Designing an Antibody Against a PadR-Family Regulator, Trial by Trial

How does a binder grip a surface crowded with lysines? Lysine carries a positive charge on a long, flexible chain, so a binder has to answer the charge while still finding something greasy to pack on. The target here is a bacterial DNA-binding transcriptional regulator of the PadR family. Everything below, both the structures and the verdicts, comes from computation; nothing has been tested in an assay.

Target sequence: MENKILRKLFLGFIHIHILYHADKEGIYGSWMLEELKGHGYDISAGTLYPILHQMEKDGLLYKKEIKVEGHIRKYYGATGQGVEVMKEARVKAYELFKEIK

Starting antibody Fv, heavy chain (VH) and light chain (VL): VH: QVQLVESGGGVVQPGRSLRLSCAASGFTNKKLFTHWVRQAPGKGLEWVAVIGVFPELISYIESVKGRFTISRDNSKNTLYLQMNSLRVEDTAVYYCALEDFVSPRHSYNWGQGTLVTVSS VL: DVVMTQSPLSLAVTLGQPASISCRSTQSSESKLIATYANWFQQRPGQSPRRLIYKTSNRDSGVPDRFSGSESGTDFTLKISRVEAEDVGLYYCMQSWFIPETFGQGTKVEIK

In silico complex, binder last:
């Protein structure tokens, strides 16, 4: 990835994708990784999982953990604050799209 | 508001089968944890099975493995418990429960239960 | 499976007085995570259960603030600061860290 401004922008978009899926259906890290690749983002687990952790610490995500057959699964849902951030981002994204289209 | 309605209970002989249903209303996404919990007459609660979201999670208590199958039909918003080779000790009220961990909907909702009686 | 042990199994309380129910896992490993994902349920006579407390100390929506949850070491506790007549029923702890989930044997709360 050559362009630093595009990388920052795409990381921003990834946060909104996370909030959207966490609100609508809940997310699991490896599933989210594959979902983002399906949208054309080239993101590693080493980048995504710290983002999920930080978003939970920031109060945007709620974490549910379980242990199944010796393995820990981490699920994330959006908090009320996370939903409000997503709604604000959606308004701004729509405004930007209208302007540059 | 989420509402859960169980059905399919009844009286059957040991070795027979029943299929329980749990219809959900007020909720359209089935990627959350949905549980079956049972309560034998005069006894405590016993967790039976779960079907959950990605990756798919299906798990049972040991006493029902190989006999019970949990499933769901997202197009009908319905959870199922197929109970084969029923035993007298399976006699209980069966509840379905929906665990939604997404705030502000963070909740754990129960149906009213359906009675299964296994006797000869 | 993780065994959850409640104490007491039966509790008679005078109206307006506090009540306390404790629960302990017999699992020695990961006991702190079991405590972190401790839940409390109330089942009034003839009714379905309802969740009171999740993740140790968080009250579910609509649960009165006289109900509180806490942990100390390997024990988790449900407290009712002032018991009311409507609090009669069965109370269950449940751990949701391990799958399968497991309930305690229940505590019957009565007014004396």
């Amino acid at each position: 990835m050559e362009n630093k401004i595009l990388r920052k922008l795409f990381l921003g978009f990834i946060h909104i994708h996370i909030l959207y899926h966490a609100d609508k259906e809940g997310i699991y890290g490896s599933w989210m990784l594959e979902e983002l690749k399906g949208h054309g983002y080239d993101i590693s687990a080493g980048t995504l999982y710290p983002i999920l952790h930080q978003m939970e610490k920031d109060g945007l995500l709620y974490k549910k953990e379980i242990k199944v057959e010796g393995h820990i699964r981490k699920y994330y849902g959006a908090t009320g604050q996370g939903v409000e951030v997503m709604k604000e981002a959606r308004v701004k994204a729509y405004e930007l799209f209208k302007e540059i289209k | 508001q989420v509402q859960l309605v169980e059905s399919g209970g009844g009286v059957v002989q040991p070795g027979r089968s029943l299929r329980l249903s749990c219809a959900a209303s007020g909720f359209t996404n089935k990627k959350l944890f949905t549980h079956w919990v049972r309560q034998a007459p005069g006894k405590g609660l016993e967790w039976v099975a779960v079907i959950g979201v990605f990756p798919e999670l299906i798990s049972y208590i040991e006493s029902v493995k190989g006999r019970f199958t949990i499933s769901r039909d997202n197009s009908k918003n319905t959870l199922y418990l197929q109970m084969n080779s029923l035993r007298v000790e399976d006699t209980a009220v069966y509840y379905c429960a929906l665990e939604d961990f997404v705030s502000p909907r963070h909740s754990y909702n129960w149906g009213q239960g359906t009675l299964v009686t296994v006797s000869s | 499976d993780v065994v959850m042990t409640q104490s007491p199994l039966s509790l008679a309380v005078t109206l307006g007085q506090p009540a306390s129910i404790s629960c302990r896992s017999t699992q020695s490993s990961e006991s702190k995570l079991i405590a972190t994902y401790a839940n409390w349920f109330q089942q009034r006579p003839g009714q379905s259960p309802r969740r009171l407390i999740y993740k140790t100390s968080n009250r579910d929506s609509g649960v009165p603030d006289r109900f509180s949850g806490s942990e100390s070491g390997t024990d988790f506790t449900l407290k009712i600061s002032r018991v009311e007549a409507e609090d009669v029923g069965l109370y269950y702890c449940m751990q949701s860290w391990f799958i399968p989930e497991t309930f305690g044997q229940g505590t019957k709360v009565e007014i004396k």

Antibody residues are numbered sequentially along each chain as shown. The site centers on a target strand running Y62, K63, K64, E65, I66, K67, V68, so charged and greasy side chains sit close together. Beside it lie R73 and Y75 on another strand, and the acidic D23 and E25 on a helix. In the starting model, VH F33 and F101 pack around K64, VH E99 forms a salt bridge with K64, and VL W97 and I99 pair backbone to backbone with K67. This design is the first template. Each trial mutates the current template, and a variant replaces it only if it is predicted to bind better.

Trial 1. The mutation is F to N at position 101 of VH, in CDR-H3. In the template, F101 packs on the target's Y62, K64 and Y75. Can a small polar side chain stand in for the aromatic ring? Result: predicted affinity decreases sharply, and the template stays. The model no longer places the complex with confidence, so new contacts can't be read. The likely reason is that asparagine offers much less surface than phenylalanine to pack on those neighbors.

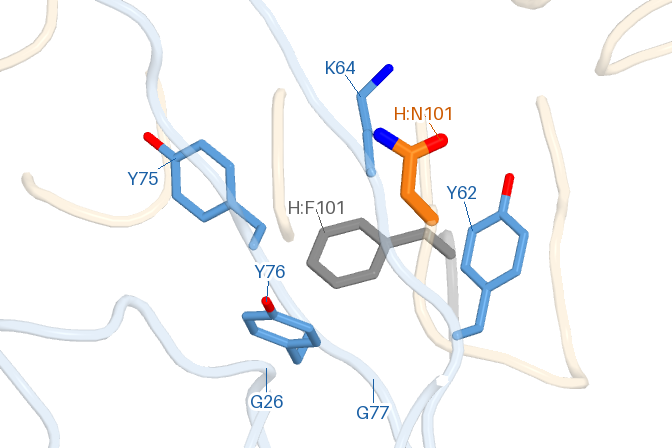
VH F101N, old side chain gray, new one orange and target residues blue, near Y62, K64 and Y75. Only one of the repeated predictions is pictured each time, with dashes for its possible hydrogen bonds; the text counts only contacts that most of the models share.

Trial 2. Four mutations come together: in VH, L to K at position 57, S to L at 103 and H to I at 106; in VL, I to E at 99. L57 packs on V68 and R73, S103 on T79, and H106 hydrogen-bonds to Y62. VL I99 packs on I66 and V68 and pairs with the K67 backbone. What does the swap of greasy for charged, and polar for greasy, do? Result: the variant is predicted to bind far worse and is dropped. Its pose is too uncertain to interpret. One plausible problem is K57, which brings a positive charge toward R73, but the four effects can't be separated.

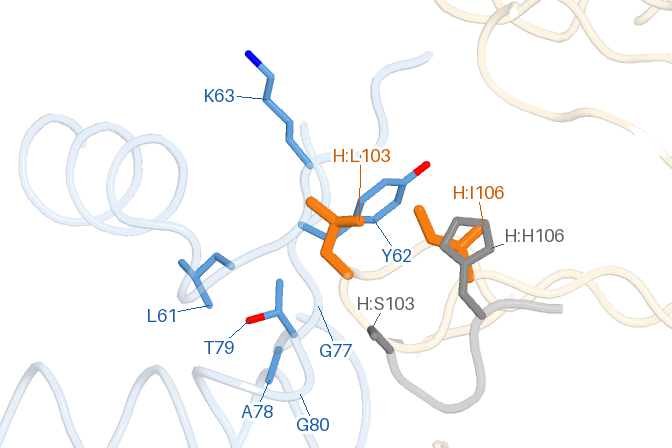
VH S103L and H106I, near the target's Y62 and T79.

Trial 3. Now the changes are gentler: P to V at position 55 and V to I at 102 in VH, and I to L at 99 in VL. P55 packs on Y28 and makes a backbone hydrogen bond to R73, V102 packs on D23, and I99 covers I66 and V68. Does greasy-for-greasy exchange keep the interface intact? Result: predicted affinity is much lower, so the template is unchanged. No reliable pose emerges, and the contacts can't say which of the three mutations matters. Similar polarity alone evidently doesn't guarantee a safe exchange in these predictions.

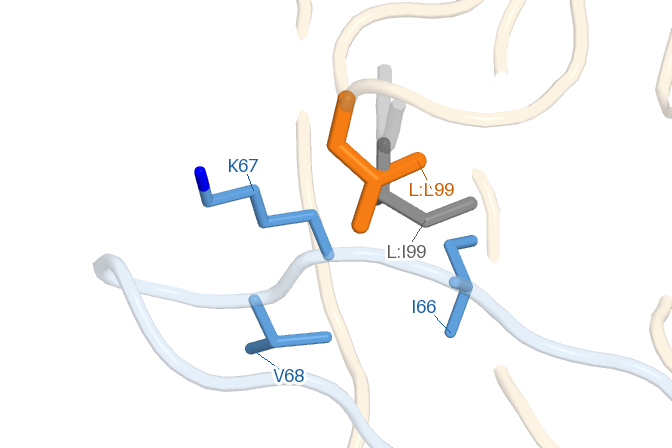
VL I99L, near the target's I66, K67 and V68.

Trial 4. The mutations are F to Y at position 54 and L to V at 57 in VH, with S to D at 96 and F to L at 98 in VL. F54 packs on W31, L57 on V68 and R73, and F98 on K67, while S96 only grazes the strand. Is there room to trim and add polarity? Result: the complex is predicted to be destabilized, and the mutations are not kept. Y54 makes only slight contact with E25 and Y75, V57 moves to I66, and L98 packs on E65. D96 gains a backbone hydrogen bond to K64, and I99 packs on K64. A likely factor is the smaller greasy surface at 57 and 98, though the set is tested only as a whole.

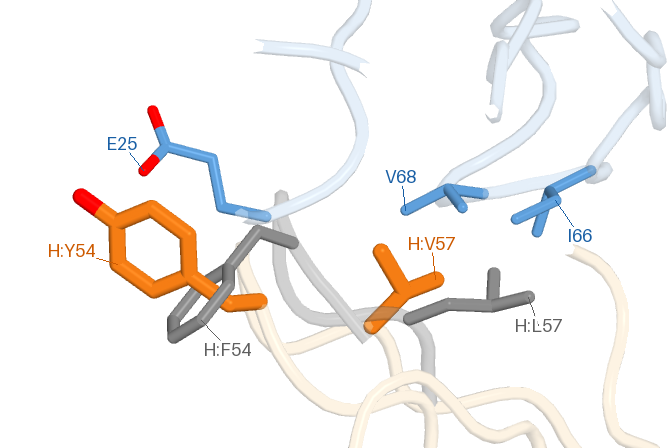
VH F54Y and L57V, near the target's E25, I66 and V68.

Trial 5. Three VH mutations are made: F to Y at position 33, L to A at 57 and E to I at 99. F33 packs on K64, I66 and Y75, L57 on V68 and R73, and E99 holds K64 through a salt bridge. How much do a hydroxyl, a shortened side chain and a lost charge matter together? Result: predicted affinity falls steeply, and the template carries on as before. The model gives no trustworthy placement. Isoleucine can't pair with a lysine's charge, which probably contributes, but the trial doesn't isolate it.

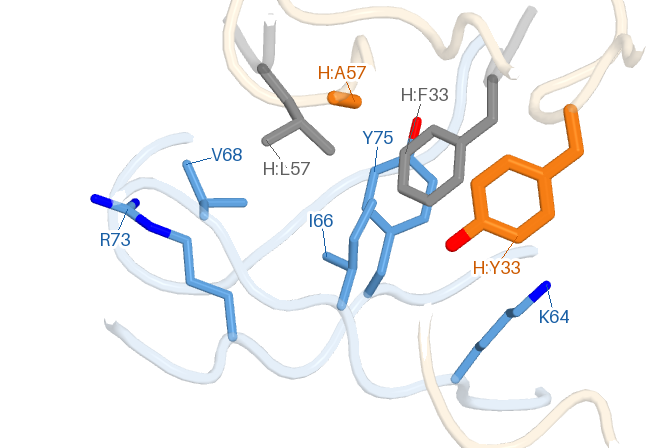
VH F33Y and L57A, near the target's K64, I66, V68, R73 and Y75.

Trial 6. A single mutation, L to D at position 33 of VL, falls in CDR-L1. L33 has no lasting contact with the target. Is an acid more useful than a greasy residue here? Result: predicted affinity increases, and D33 joins the template. It forms a salt bridge with K63, and VL D1 forms another with K67. The packing of VH S103 on T79 and of VL W97 on E65 is lost. Opposite charges offer a natural explanation: an idle side chain becomes a partner for a lysine.

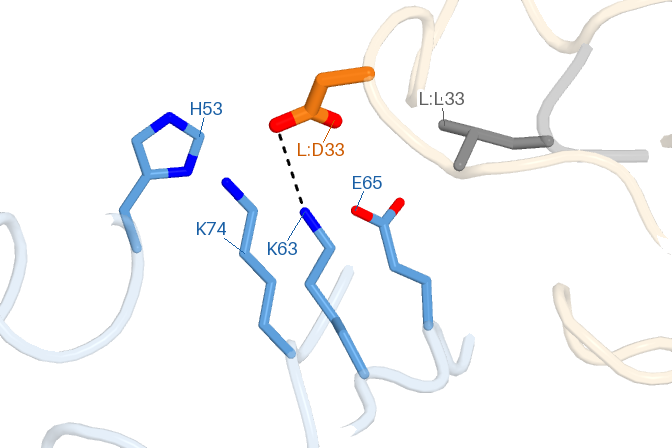
VL L33D, near the target's K63 and E65.

Trial 7. The mutations are F to T at position 33, I to L at 58 and S to G at 59 in VH, and F to Q at 98 in VL. F33 packs on K64, I66 and Y75; I58 lightly touches K67 and V68; the S59 side chain hydrogen-bonds to the K67 backbone; F98 packs on E65, K67 and I72. Can the interface spare two aromatic rings? Result: the variant is predicted to bind much worse, and none of it is kept. The pose can't be trusted, so new contacts remain unknown. Losing aromatic surface at 33 and 98 is a reasonable suspect, but not a proven one.

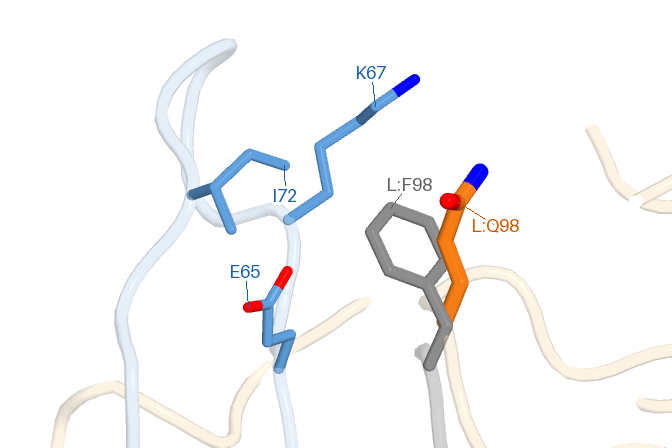
VL F98Q, near the target's E65, K67 and I72.

Trial 8. One mutation, E to Q at position 99 of VH, nearly preserves size while removing the charge. E99 forms a salt bridge with K64. Is the shape enough, or is the charge needed? Result: predicted affinity drops by a large margin, and E99 remains. Q99 makes only slight contact with K64, the pose shifts, and VH F54 loses its packing on Y28 and Y75. Because this mutation stands alone, the loss can be tied to it, and the missing negative charge is the likely cause.

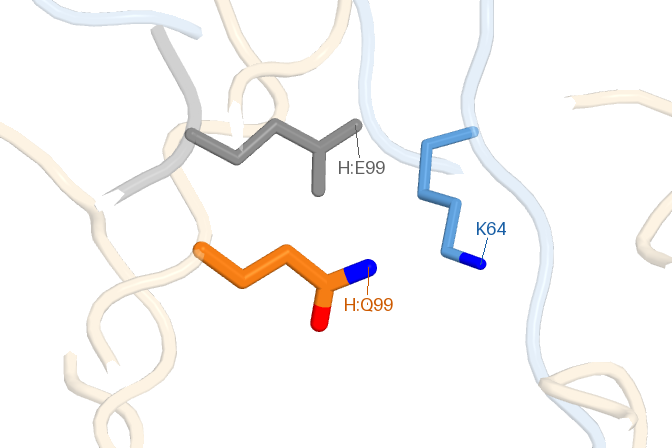
VH E99Q, near the target's K64.

Trial 9. Three mutations keep the general character of each side chain: K to R at position 31 and I to V at 58 in VH, and W to Y at 97 in VL. K31 forms a salt bridge with D23, I58 lightly touches K67 and V68, and W97 pairs its backbone with that of E65. Do such close relatives change anything? Result: this version is predicted to bind better, and all three mutations are carried forward. Y97 keeps the backbone pairing, packs on K63 and E65, and hydrogen-bonds to K63. V58 behaves as I58 did, while R31 shows no steady contact in this model. Tyrosine's added polarity near K63 may help, though the gain belongs to the trio.

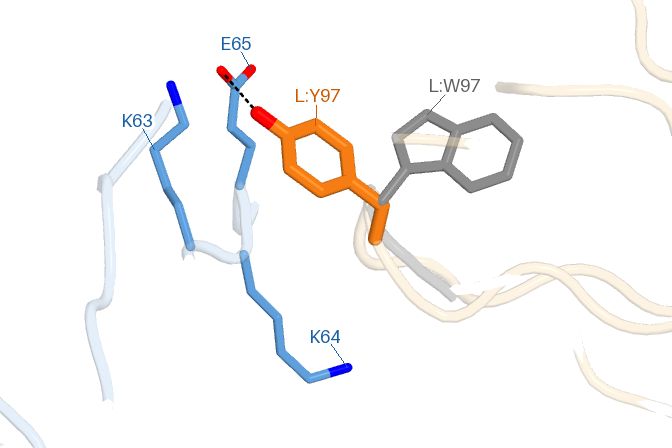
VL W97Y, near the target's K63, K64 and E65.

Trial 10. F to N at position 101 of VH returns, alone, on the updated template. F101 now packs on Y62 and K64 and makes a backbone hydrogen bond to Y62. Does the new setting change the answer from trial 1? Result: predicted affinity decreases, though less drastically than before, and F101 stays. N101 still packs on Y62, but the contact with K64 and the backbone hydrogen bond disappear. The smaller side chain probably leaves K64 less well covered.

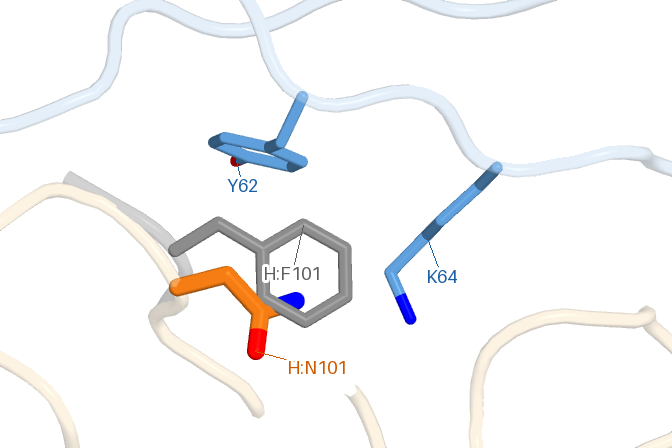
VH F101N on the updated template, near the target's Y62 and K64.

Trial 11. Three acids arrive at once: S to D at position 59 of VH, and K to E at 32 and Y to D at 97 of VL. S59 hydrogen-bonds to the K67 backbone, K32 has no steady contact, and Y97 packs on K63 and E65. With so many lysines nearby, is more negative charge always welcome? Result: the set is predicted to bind worse, and the template stands. The binder settles into a different pose. Neither D59 nor E32 finds a steady contact, and D97 keeps only its backbone pairing with E65. Aspartate can't replace tyrosine's aromatic surface, which may explain part of the loss.

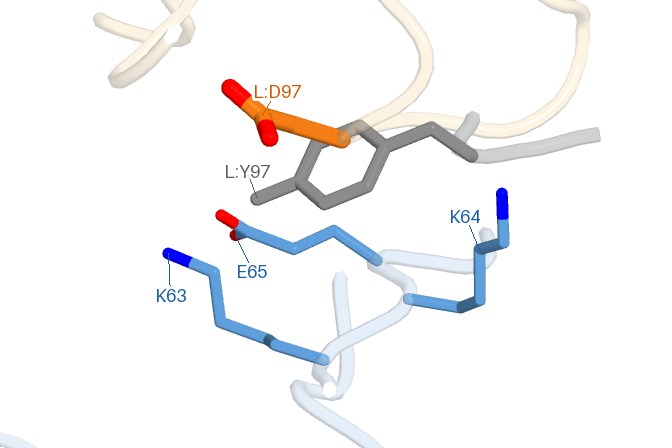
VL Y97D, near the target's K63, K64 and E65.

Trial 12. Four side chains shrink: L to V at position 32, S to A at 59 and E to G at 99 in VH, and E to D at 101 in VL. L32 packs on E25 and Y75, S59 hydrogen-bonds to the K67 backbone, and VH E99 and VL E101 both form salt bridges with K64. Can the interface tolerate the trimming? Result: the complex is predicted to be strongly destabilized, and the mutations are discarded. None of the four new residues keeps a steady contact, and the pose shifts. K64 loses both acidic partners, a likely source of trouble, although the trial can't apportion the damage.

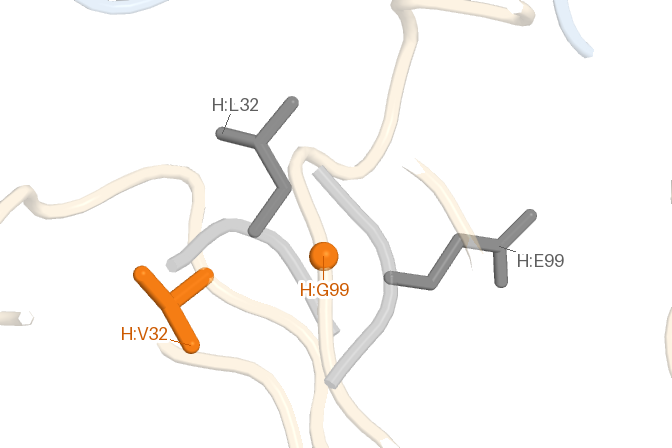
VH L32V and E99G, with no target residue close enough to be drawn.

Trial 13. A single mutation, S to E at position 59 of VH, tests a larger acid. The S59 side chain hydrogen-bonds to the backbone of K67. Does a negative charge beside a lysine improve on that? Result: predicted affinity is far lower, and S59 is retained. E59 only grazes K67. R31 gains a hydrogen bond to the D23 backbone, but F101 loses its backbone bond to Y62, and VL I99 loses its pairing with K67. Glutamate is probably too bulky to take over serine's role.

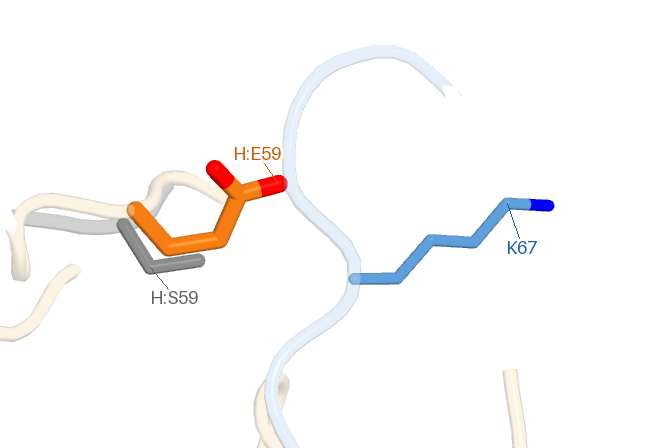
VH S59E, near the target's K67.

Trial 14. The mutations are L to R at position 57 and S to N at 103 in VH, and Y to H at 37 and E to Y at 101 in VL. L57 packs on Y28, R73 and Y75, S103 on T79, Y37 hydrogen-bonds to the K63 backbone, and E101 forms a salt bridge with K64. What happens when all four roles are recast? Result: the variant is predicted to bind far worse, and the template is untouched. R57 sits near R73, N103 loses T79, H37 makes only slight contact, and Y101 trades the salt bridge for a hydrogen bond. Like charges at 57 and R73 probably hurt, alongside whatever the other changes cost.

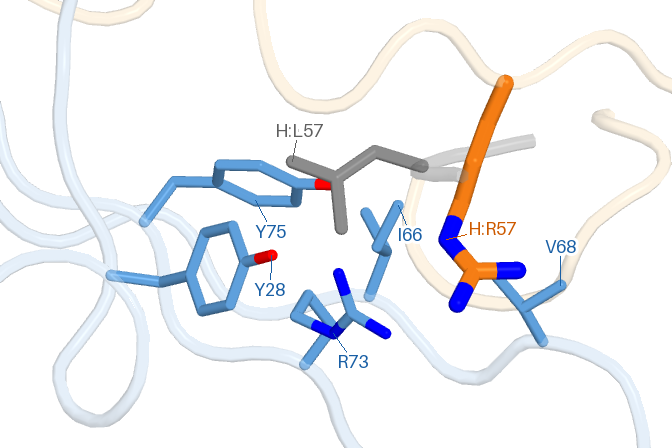
VH L57R, near the target's Y28, I66, V68, R73 and Y75.

Trial 15. Four VH mutations combine: F to W at position 33, F to A at 54, F to N at 101 and V to Q at 102. F33 packs on K64, I66 and Y75; F54 on G26, Y28, W31 and Y75; F101 on Y62 and K64; V102 makes a backbone hydrogen bond to Y62. Can one larger ring and two polar groups offset two lost phenylalanines? Result: predicted affinity is higher, and all four mutations enter the template. W33 keeps the old packing and adds Y62, with a hydrogen bond to it. Q102 hydrogen-bonds to D23 and the A78 backbone, while A54 touches little. Tryptophan's larger aromatic surface may compensate for N101, but only the combination is tested.

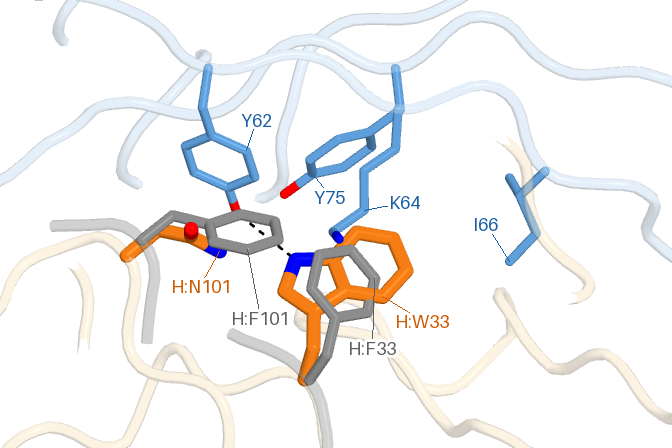
VH F33W and F101N, near the target's Y62, K64, I66 and Y75.

Trial 16. The mutations are V to F at position 53 and L to R at 57 in VH, and S to G at 96 in VL. V53 lightly touches Y62 and Y75, L57 packs on I66 and Y75, and S96 makes a backbone hydrogen bond to K64. Does a new ring pay for a new charge? Result: the variant is predicted to bind worse, so the template holds. F53 packs on E25 and G26, and G96 keeps its backbone bond, but R57 loses I66. Replacing a greasy partner of I66 with a charged one is a likely weakness, though not an isolated one.

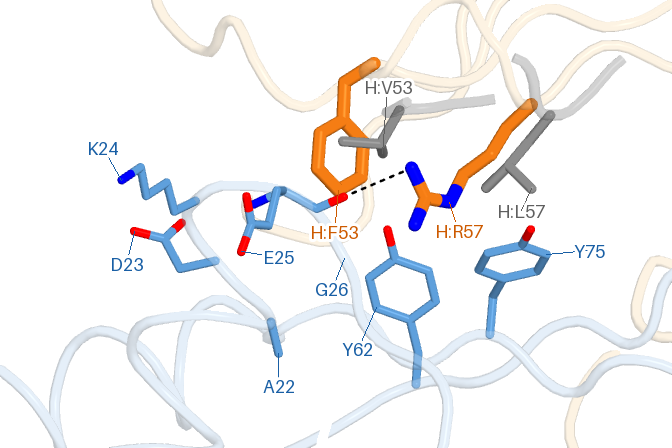
VH V53F and L57R, near the target's E25, G26, Y62 and Y75.

Trial 17. The mutations are A to L at position 54 and V to G at 58 in VH, and E to L at 101 in VL. A54 barely meets E25, V58 lightly touches I66, K67 and V68, and E101 holds K64 by a salt bridge. Is greasy surface at 54 worth the other two exchanges? Result: predicted affinity decreases, and the mutations are left out. L54 does pack on E25 and Y28, but G58 and L101 have no steady contact, and S59 no longer packs on I66. The lost charge pairing with K64 probably outweighs some of the new packing.

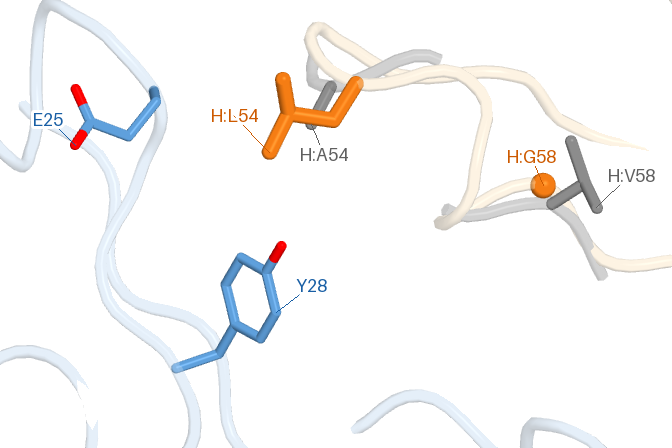
VH A54L and V58G, near the target's E25 and Y28.

The best design overall is the one from trial 15, predicted to bind far better than the starting antibody. It carries K31R, F33W, F54A, I58V, F101N and V102Q in VH, and L33D and W97Y in VL.

Final design, VH and VL: VH: QVQLVESGGGVVQPGRSLRLSCAASGFTNKRLWTHWVRQAPGKGLEWVAVIGVAPELVSYIESVKGRFTISRDNSKNTLYLQMNSLRVEDTAVYYCALEDNQSPRHSYNWGQGTLVTVSS VL: DVVMTQSPLSLAVTLGQPASISCRSTQSSESKDIATYANWFQQRPGQSPRRLIYKTSNRDSGVPDRFSGSESGTDFTLKISRVEAEDVGLYYCMQSYFIPETFGQGTKVEIK

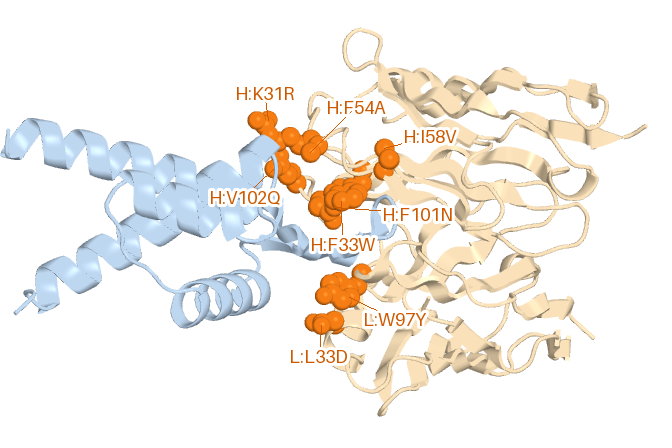
The whole final complex, target pale blue and binder pale orange, with side chains that differ from the start as orange spheres.

What does this target want from a binder? The predictions favor acids placed exactly where lysines wait. VH E99 is the clearest case: glutamine alone costs a great deal, and isoleucine and glycine appear only in failing sets. VL E101, also facing K64, fares poorly in every replacement set, and VL D33 helps on its own by meeting K63. Yet charge isn't a cure-all, since glutamate at VH 59 is strongly unfavorable. Serine, small and able to hydrogen-bond to the K67 backbone, is the best choice tried there.

Between the charges, the site favors broad or greasy side chains. VH 33 suits a large aromatic, with tryptophan in the best design. VH 57 favors leucine; every set replacing it does worse, and a positive charge near R73 looks especially unwise. VL 99 favors isoleucine, and VL 97 tyrosine, though those preferences rest on combined mutations. So does glutamine at VH 102, which reaches D23 and A78.

VH 101 teaches caution. Asparagine is predicted to hurt when introduced alone, yet it sits in the best design beside W33 and other changes. A residue's value depends on its neighbors, so it is worth retesting a mutation when the template changes.